Mutating a nanobody against Erythrobacter glutathione peroxidase

The target is glutathione peroxidase from Erythrobacter, possibly a single domain of it: MSDEKSNDVPPDHLSVNPRSPAFDAEVLQRGVGIRFKDRVRTDIEEYSISEGWVRVQAGKTVDRKGQPLTIKLTGPVEAWYEDLGDNPPVAKKE

The starting nanobody, numbered sequentially along its chain like the target, is: EVQLVESGGGLVQAGESLRLSCAASGSISNIAMWGWYRQPPGKQREGVAAIWRDDRTTYAESVKGRFAISKANAKNTVYLQMNSLRPEDTAVYYCKVASIGGGYWGQGTQVTVSS

Structure prediction before any mutation:
């Protein structure tokens, strides 16, 4: 059904940090594309579509657990799965 | 841009070992997972092993106890130690990294295990 494929979008909130409640190994393994403020980005550590932000590394600094420190950038976020070929469904805030 | 280059493949006899390496060119700082996949002749690509940013590992059931994944962060390199090789391990082995905003595959290295 085409409706199932058009609903196959990444979650609203996702993080690469294994300690984050938004960490999702199965989602990350599919590959997630991100557009932030109308530009495709490849440096995202975490995002929220509904809240309109991403997190990126703040230089090379790490916390006491070895995870990179991040800064939040606000703006529109769009996300899609990279395993769906051309023209995948896109999650975005209305 | 990131390129992944696998090496270490070859032809071996059953019971022997190989160590695969995958080196990333370029700077990629937001990797969530390094993985090894394989595509046996005439079959779909399948997952073999993964290592996560916090060093947790997962393995396909068919390779547990025989294969070990590891990484060297300072070298941007992930390894697959393959012991007790069997003819059914014959495949093209691919390295993959996954992050938010990008997933990258290597070009593959052939592993052939003869009986």
């Amino acid at each position: 059904m085409s409706d199932e494929k058009s609903n196959d979008v990444p979650p609203d909130h996702l993080s690469v940090n294994p300690r984050s409640p938004a960490f999702d190994a199965e989602v990350l393994q599919r590959g997630v594309g991100i557009r932030f403020k109308d530009r495709v980005r490849t440096d995202i550590e975490e995002y929220s579509i509904s809240e309109g932000w991403v997190r990126v590394q703040a230089g090379k600094t790490v916390d006491r657990k070895g995870q990179p420190l991040t800064i939040k950038l606000t703006g529109p976020v769009e996300a899609w799965y990279e395993d769906l070929g051309d023209n995948p469904p896109v999650a975005k805030k209305e | 841009e990131v390129q992944l280059v696998e090496s270490g493949g070859g032809l071996v006899q059953a019971g022997e070992s190989l160590r695969l390496s995958c080196a990333a060119s370029g700077s990629i700082s937001n990797i969530a997972m390094w993985g090894w996949y394989r595509q046996p002749p005439g079959k779909q690509r399948e997952g073999v092993a993964a290592i996560w940013r916090d060093d947790r590992t997962t393995y396909a059931e068919s390779v547990k106890g025989r294969f070990a994944i590891s990484k060297a962060n300072a070298k941007n390199t992930v390894y697959l130690q393959m012991n007790s090789l069997r003819p059914e391990d014959t495949a093209v082995y691919y390295c993959k990294v996954a992050s938010i905003g990008g997933g990258y595959w290597g070009q593959g290295t052939q592993v052939t295990v003869s009986s």

All structures and binding effects described here come from computation, and none has been measured.

Round 1. R56S/K96D ranks far worse than the starting design, which remains the working design. Nanobody R56, in CDR2, has no stable contact to lose, while K96, in CDR3, hydrogen bonds to the backbone of target Q29. Aspartate reverses the charge and cannot donate that bond. This may matter, but the model cannot place the variant reliably, and the two mutations cannot be separated.

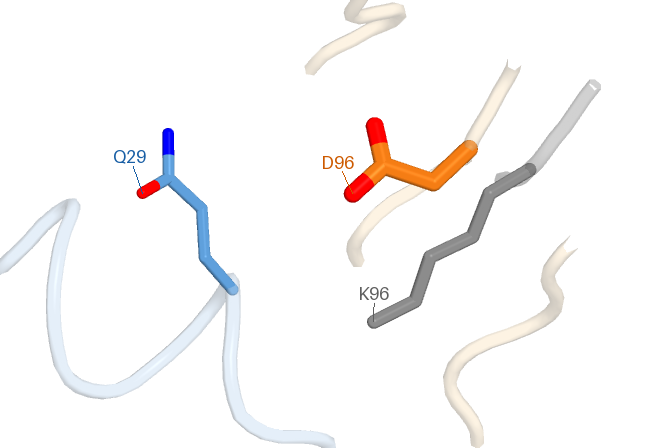
K96D is shown near target Q29, with the old side chain in gray, the new one in orange and target residues in blue. Dashes in these pictures mark polar contacts in a single prediction; the text counts only contacts that most of the models share.

Round 2. R53F/I100F is much less likely to bind, by the model, and is dropped. In CDR2, R53 rests against target V16 and forms a salt bridge with E45. In CDR3, I100 nestles among target L14, S15, V16, L28, I34, I44 and Y47. Phenylalanine removes the charge at the first site and may be too bulky for the second, though no dependable structure emerges to check this.

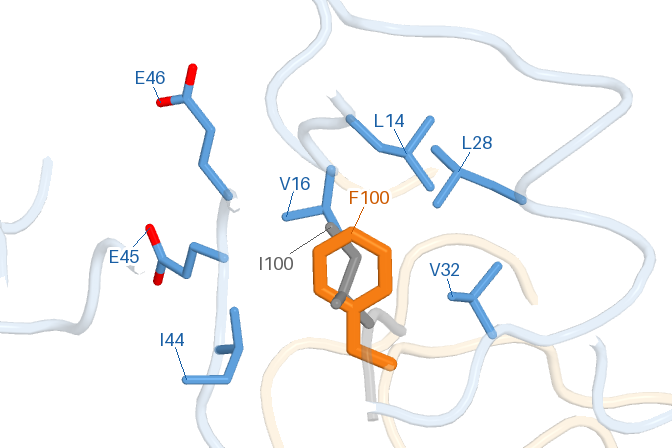
I100F is shown with target L14, V16, L28, V32 and I44.

Round 3. R53T/Y104L is predicted to weaken binding, so the working design stands. Threonine is short and uncharged: it only grazes target V16 and P18, and the bridge to E45 is gone. At CDR3 position 104, leucine gives up a faint contact with target T42. The lost salt bridge looks like the larger cost.

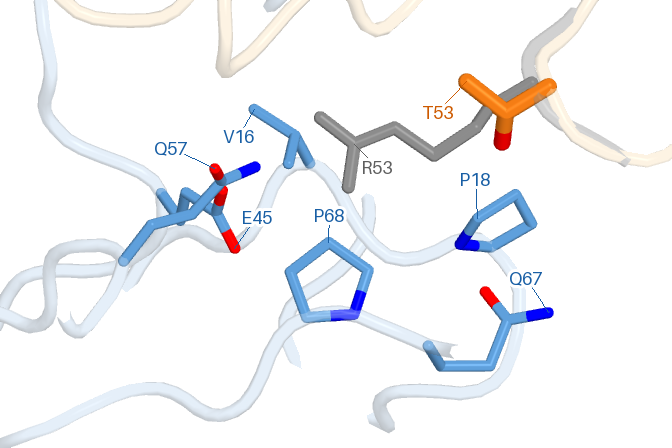
R53T is shown with target V16, P18 and E45.

Round 4. R53K/G102L is inferior by the score and is not kept. Lysine preserves the positive charge but lies against target P18 without bridging to E45, suggesting that arginine's reach and shape matter too. L102, in CDR3, merely brushes target T42. In CDR1, N30 gains contact with target E45, but hydrogen bonds from S29 to target Q57 and from N30 to target T42 are lost.

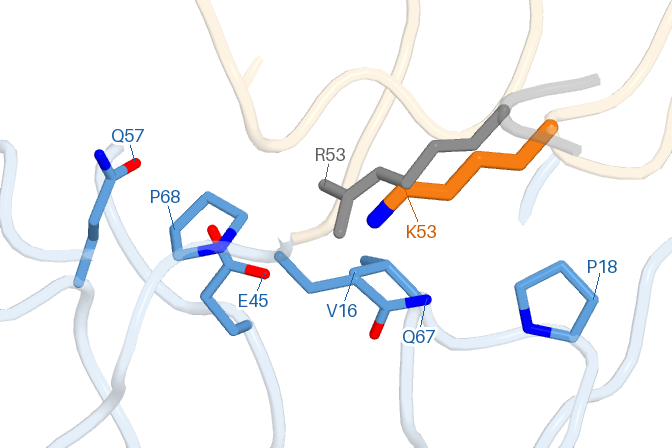
R53K is shown with target V16, P18 and E45.

Round 5. R56L is predicted to strengthen binding greatly and becomes the working design. Where arginine made no lasting contact, leucine packs against target P18 and F23, nonpolar rings that suit a hydrocarbon side chain. Nanobody W52 also reaches P18, A50 meets target Q29, and framework Y37 hydrogen bonds to the Q29 backbone. These gains apparently outweigh the loss of N30's bonds to target T42 and I44 and of R53's contact with V16.

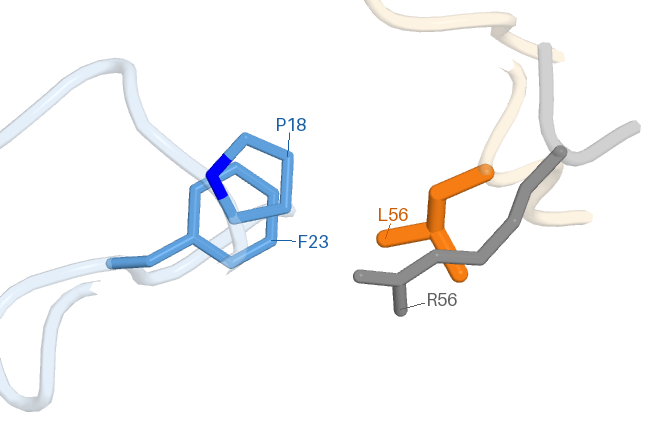
R56L is shown with target P18 and F23.

Round 6. M33F/G102K ranks better, and both mutations are carried forward. In CDR1, methionine touched target Q29, whereas the broader phenylalanine also covers L28 in the same helix. K102 lies against target T42, which glycine hardly reached. Nanobody W52 and L56 let go of target P18. Either new side chain could supply the gain.

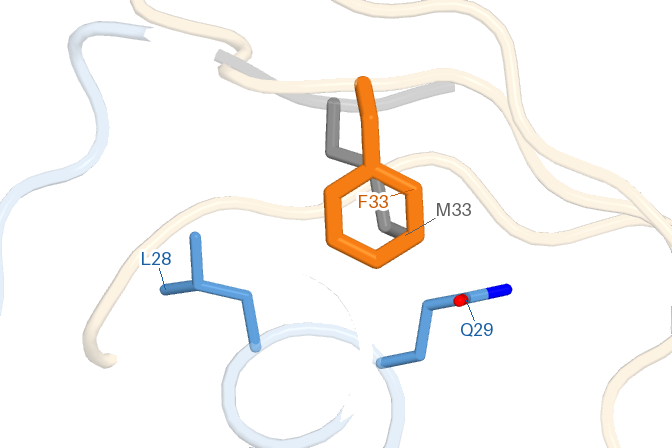
M33F is shown with target L28 and Q29.

Round 7. W52F/R53M is predicted to destabilize the complex and is set aside. In CDR2, the smaller ring at 52 retains target F23, A25 and L28 but loses Q29. Methionine at 53 contacts target P18, giving up arginine's salt bridge with E45 and its packing against Q67 and P68. A long side chain without the charge seems a poor substitute.

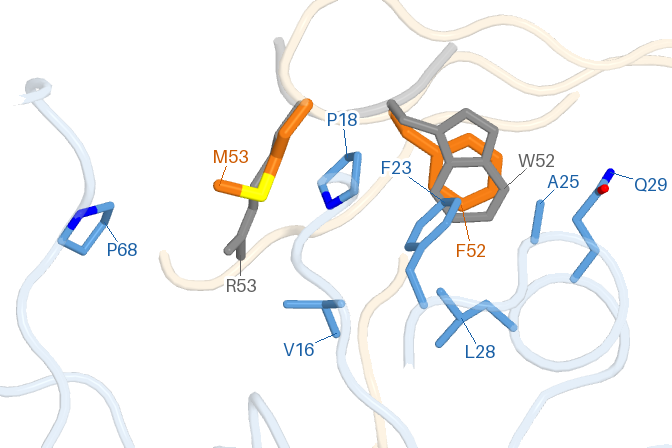
W52F/R53M is shown with target P18, F23, A25, L28, Q29 and P68.

Round 8. I31R/W52F is superior by the score and replaces the working design. F52 makes the same contacts as in round 7, which points toward R53M as the liability there. Neither isoleucine nor arginine at CDR1 position 31 holds on to the target. Elsewhere, nanobody N30 and T58 gain hydrogen bonds to target Q57 and Q29, respectively, and I100 gains contact with S15, while K102 leaves T42. The benefit may be indirect and cannot be assigned to either mutation.

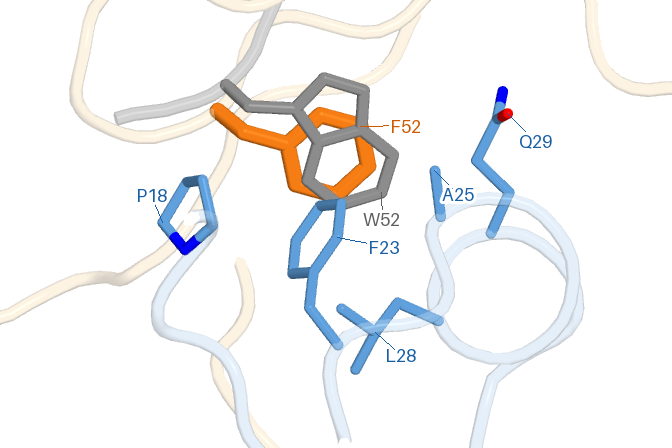
W52F is shown with target F23, A25, L28 and Q29.

Round 9. K96W/S99N ranks far worse and is discarded. Both CDR3 residues had only light contacts, K96 with target Q29, G31 and E82, and S99 with V16 and the stretch from T42 to E45. W96 now presses against Q29 and N99 against D43. The added contacts do not explain the drop, though larger side chains might crowd the loop.

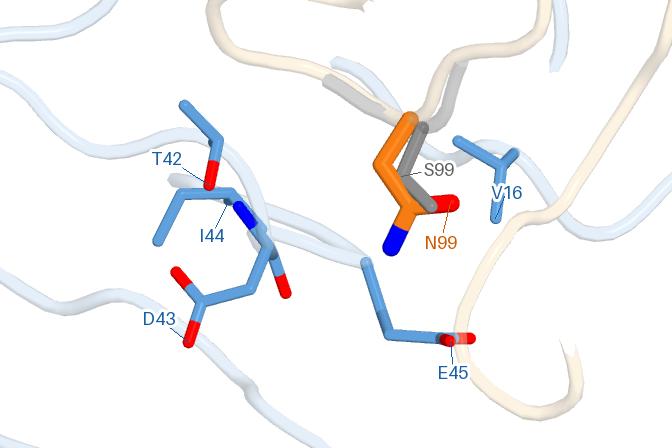
S99N is shown with target V16, T42, D43, I44 and E45.

Round 10. The model finds F52Q/S99Q much less likely to bind, and the working design is unchanged. Glutamine replaces the ring that covers target F23, A25 and L28 with a polar amide, and it also enlarges the lightly engaged S99. Losing nonpolar packing is a plausible cause, but the variant's position on the target is too uncertain to read.

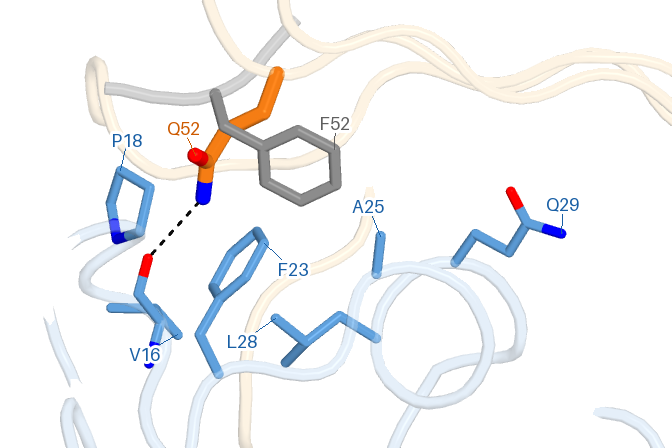
F52Q is shown with target F23, A25, L28 and Q29.

Round 11. F33M/S99G is predicted to weaken binding and is not adopted. Restoring methionine trades contact with target L28 for Q29. The flexible G99 forms backbone hydrogen bonds with target L28 and V32, and K96 regains its bond to Q29. However, nanobody N30 and Y37 lose their bonds to target Q57 and Q29, and R53 leaves P68. The contacts suggest a rearrangement that costs more than it returns.

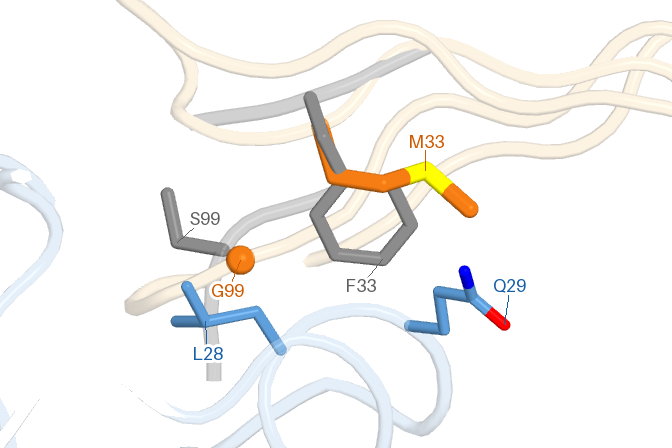
S99G/F33M is shown with target L28 and Q29, the old binder laid onto the new pose.

Round 12. G103K is inferior by the score, so glycine stays in this CDR3 position. Lysine turns a marginal contact with target E82 into packing and a salt bridge. Yet its neighbor K102, while regaining target T42, loses a backbone hydrogen bond with R41, and N30 loses its bond to target Q57. Glycine may permit a loop shape worth more than the new charge pair.

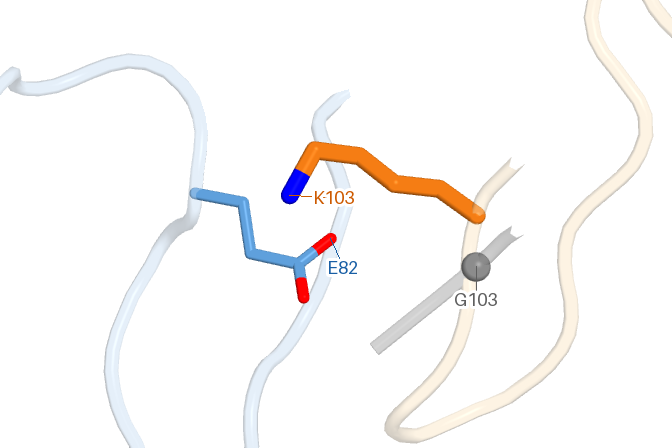
G103K is shown with target E82.

Round 13. F33W/F52D is predicted to destabilize the complex severely and is rejected. F33 and F52 both lean on target L28, with F52 also covering F23 and A25. Tryptophan adds bulk, and aspartate brings a charge to this nonpolar surface. Either could be harmful, and the model settles on no trustworthy arrangement.

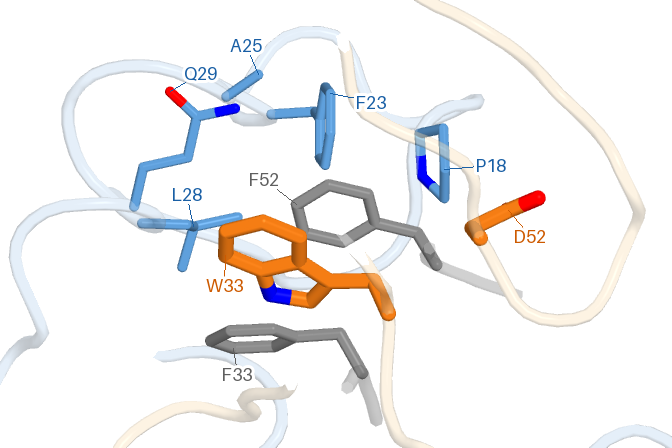
F52D/F33W is shown with target F23, A25, L28 and Q29.

Round 14. A32L ranks worse, leaving alanine in place. This small CDR1 side chain sits against target V16, whereas leucine keeps no consistent contact. Nanobody R31 picks up a salt bridge with target E45, but N30 and T58 lose their hydrogen bonds and I100 loses packing against target V32. The likely reading is that leucine does not fit and displaces the loop.

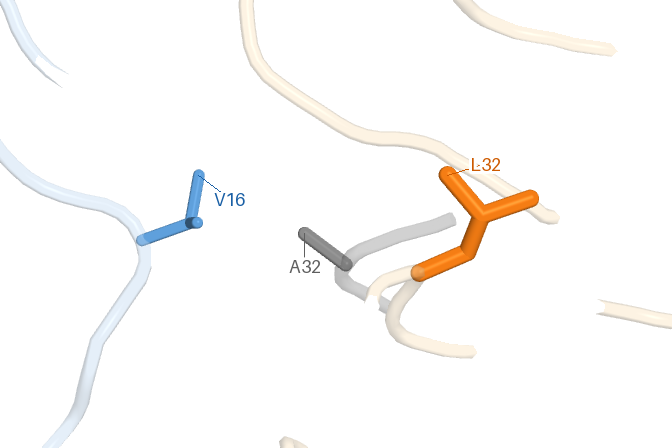
A32L is shown with target V16.

Round 15. A50G/R53T is predicted to weaken binding sharply and goes no further. Both mutations shorten CDR2 side chains. Glycine nearly loses alanine's contact with target Q29, and threonine only skims P18, giving up P68 and the E45 bridge. Nanobody S29 and R31 gain hydrogen bonds to target Q57 and Q67, but N30 and D54 lose theirs to the same residues, and A32 leaves V16.

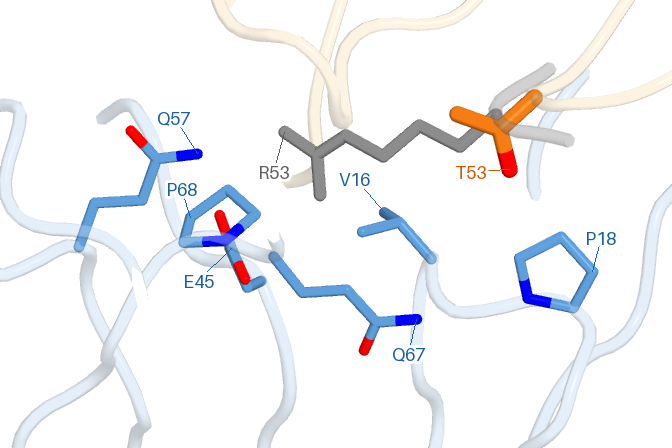
R53T is shown with target V16, P18, E45 and P68.

Round 16. R31W is less likely to bind, by the model, so arginine is retained. Neither residue makes a persistent target contact. Farther away, nanobody I100 loses target S15 and K102 loses its backbone bond with R41, while F52 and K102 gain Q29 and T42. The contacts offer no clear cause, though an exposed position would generally suit arginine better than tryptophan.

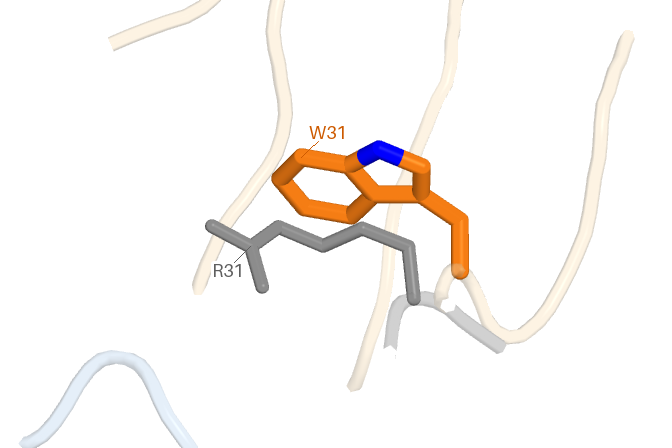
R31W is shown with no target residue close enough to be drawn.

Round 17. F52L/K96D is far inferior by the score and is abandoned. Leucine stays nonpolar but offers target F23, A25 and L28 no flat ring. Aspartate puts a negative charge near target E82, where lysine lay. No reliable complex is predicted, as in round 1, which casts suspicion on the shared K96D without clearing F52L.

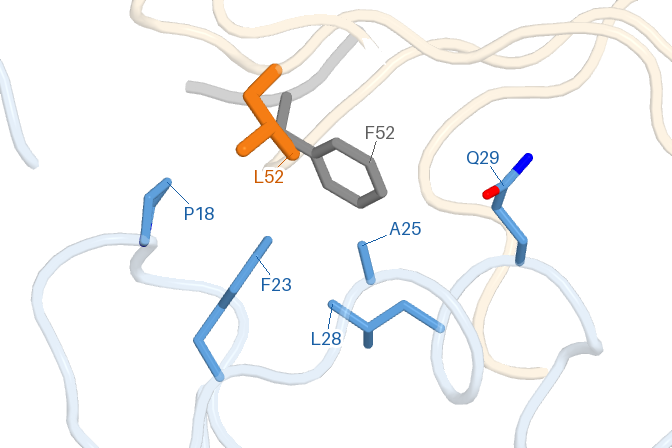
F52L is shown with target F23, A25 and L28, the variant laid onto the earlier design's pose.

Round 18. N30S ranks far worse, and asparagine stays. The backbone hydrogen bond from this CDR1 position to target Q57 disappears, and serine lies against P68 instead. Nanobody R31 gains a bridge to target E45, but A32 leaves V16, R53 trades P68 for N17, and D54 loses its bond to Q67. Asparagine may help hold CDR1 in a shape that also supports CDR2.

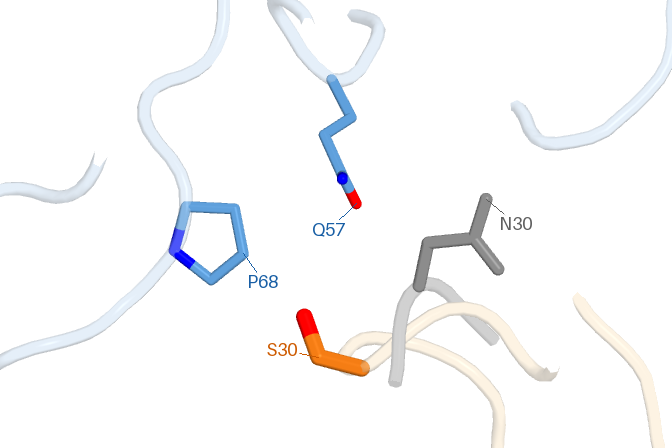
N30S is shown with target Q57 and P68.

Round 19. F52Y/R53L is predicted to destabilize the complex greatly and is not kept. Tyrosine preserves the packing on target F23, A25 and L28 and adds a hydrogen bond to Q29. Leucine touches target V16 and P18 but cannot bridge to E45. Nanobody R31 takes over that bridge, while N30, A32 and A50 lose contacts. Earlier rounds make R53L the likelier culprit, although tyrosine is never tested alone.

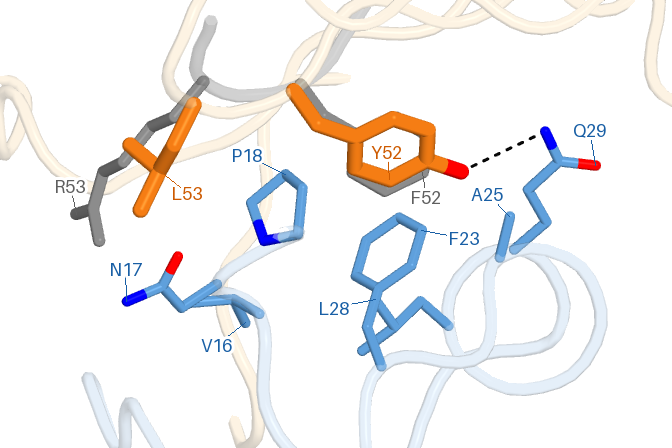
F52Y/R53L is shown with target V16, P18, F23, A25, L28 and Q29.

The best design is the working design from round 8, carrying I31R/M33F/W52F/R56L/G102K. It ranks far better than the start, and its interface is predicted with confidence: EVQLVESGGGLVQAGESLRLSCAASGSISNRAFWGWYRQPPGKQREGVAAIFRDDLTTYAESVKGRFAISKANAKNTVYLQMNSLRPEDTAVYYCKVASIGKGYWGQGTQVTVSS

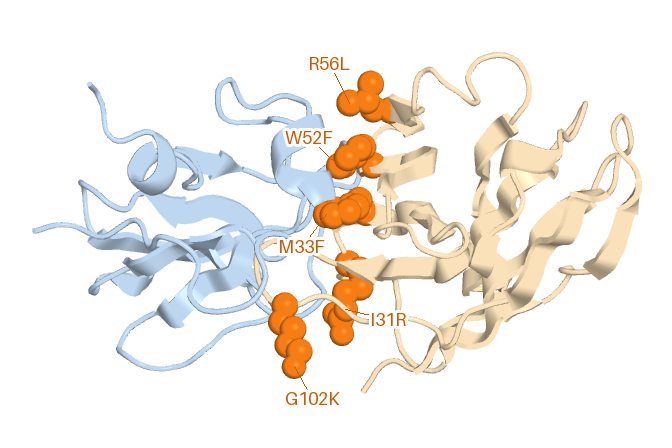
The whole final complex is shown with the target in pale blue, the binder in pale orange and the side chains that differ from the start as orange spheres.

The predictions favor a binder that covers the target's nonpolar surface around F23, A25 and L28, using phenylalanines at nanobody positions 33 and 52 and leucine at 56. Of these, only L56 is shown to help on its own. Nanobody I100 occupies a second hydrophobic site lined by target L14, V16, L28, V32, I34, I44 and Y47. Backbone hydrogen bonds from I100, G101 and K102 to target I44, V32 and R41, respectively, fasten CDR3 beside it.

Among polar contacts, the predictions favor arginine at 53, paired with target E45. Every variant replacing it ranks worse, though each carries a second mutation. Nanobody D54 meets target R19 and Q67, Y37 and T58 hydrogen bond to target Q29, and N30 bonds through its backbone to target Q57. The model also prefers small residues at 32 and 103, serine over asparagine, glutamine or glycine at 99 in the pairs tried, and arginine over tryptophan at 31.

The predictions argue against added bulk at 32, serine at 30 and, less certainly, loss of the aromatic ring at 52 or of the lysine at 96. They also warn against valuing a new salt bridge or hydrogen bond in isolation, since variants that gain one often lose established contacts and rank worse.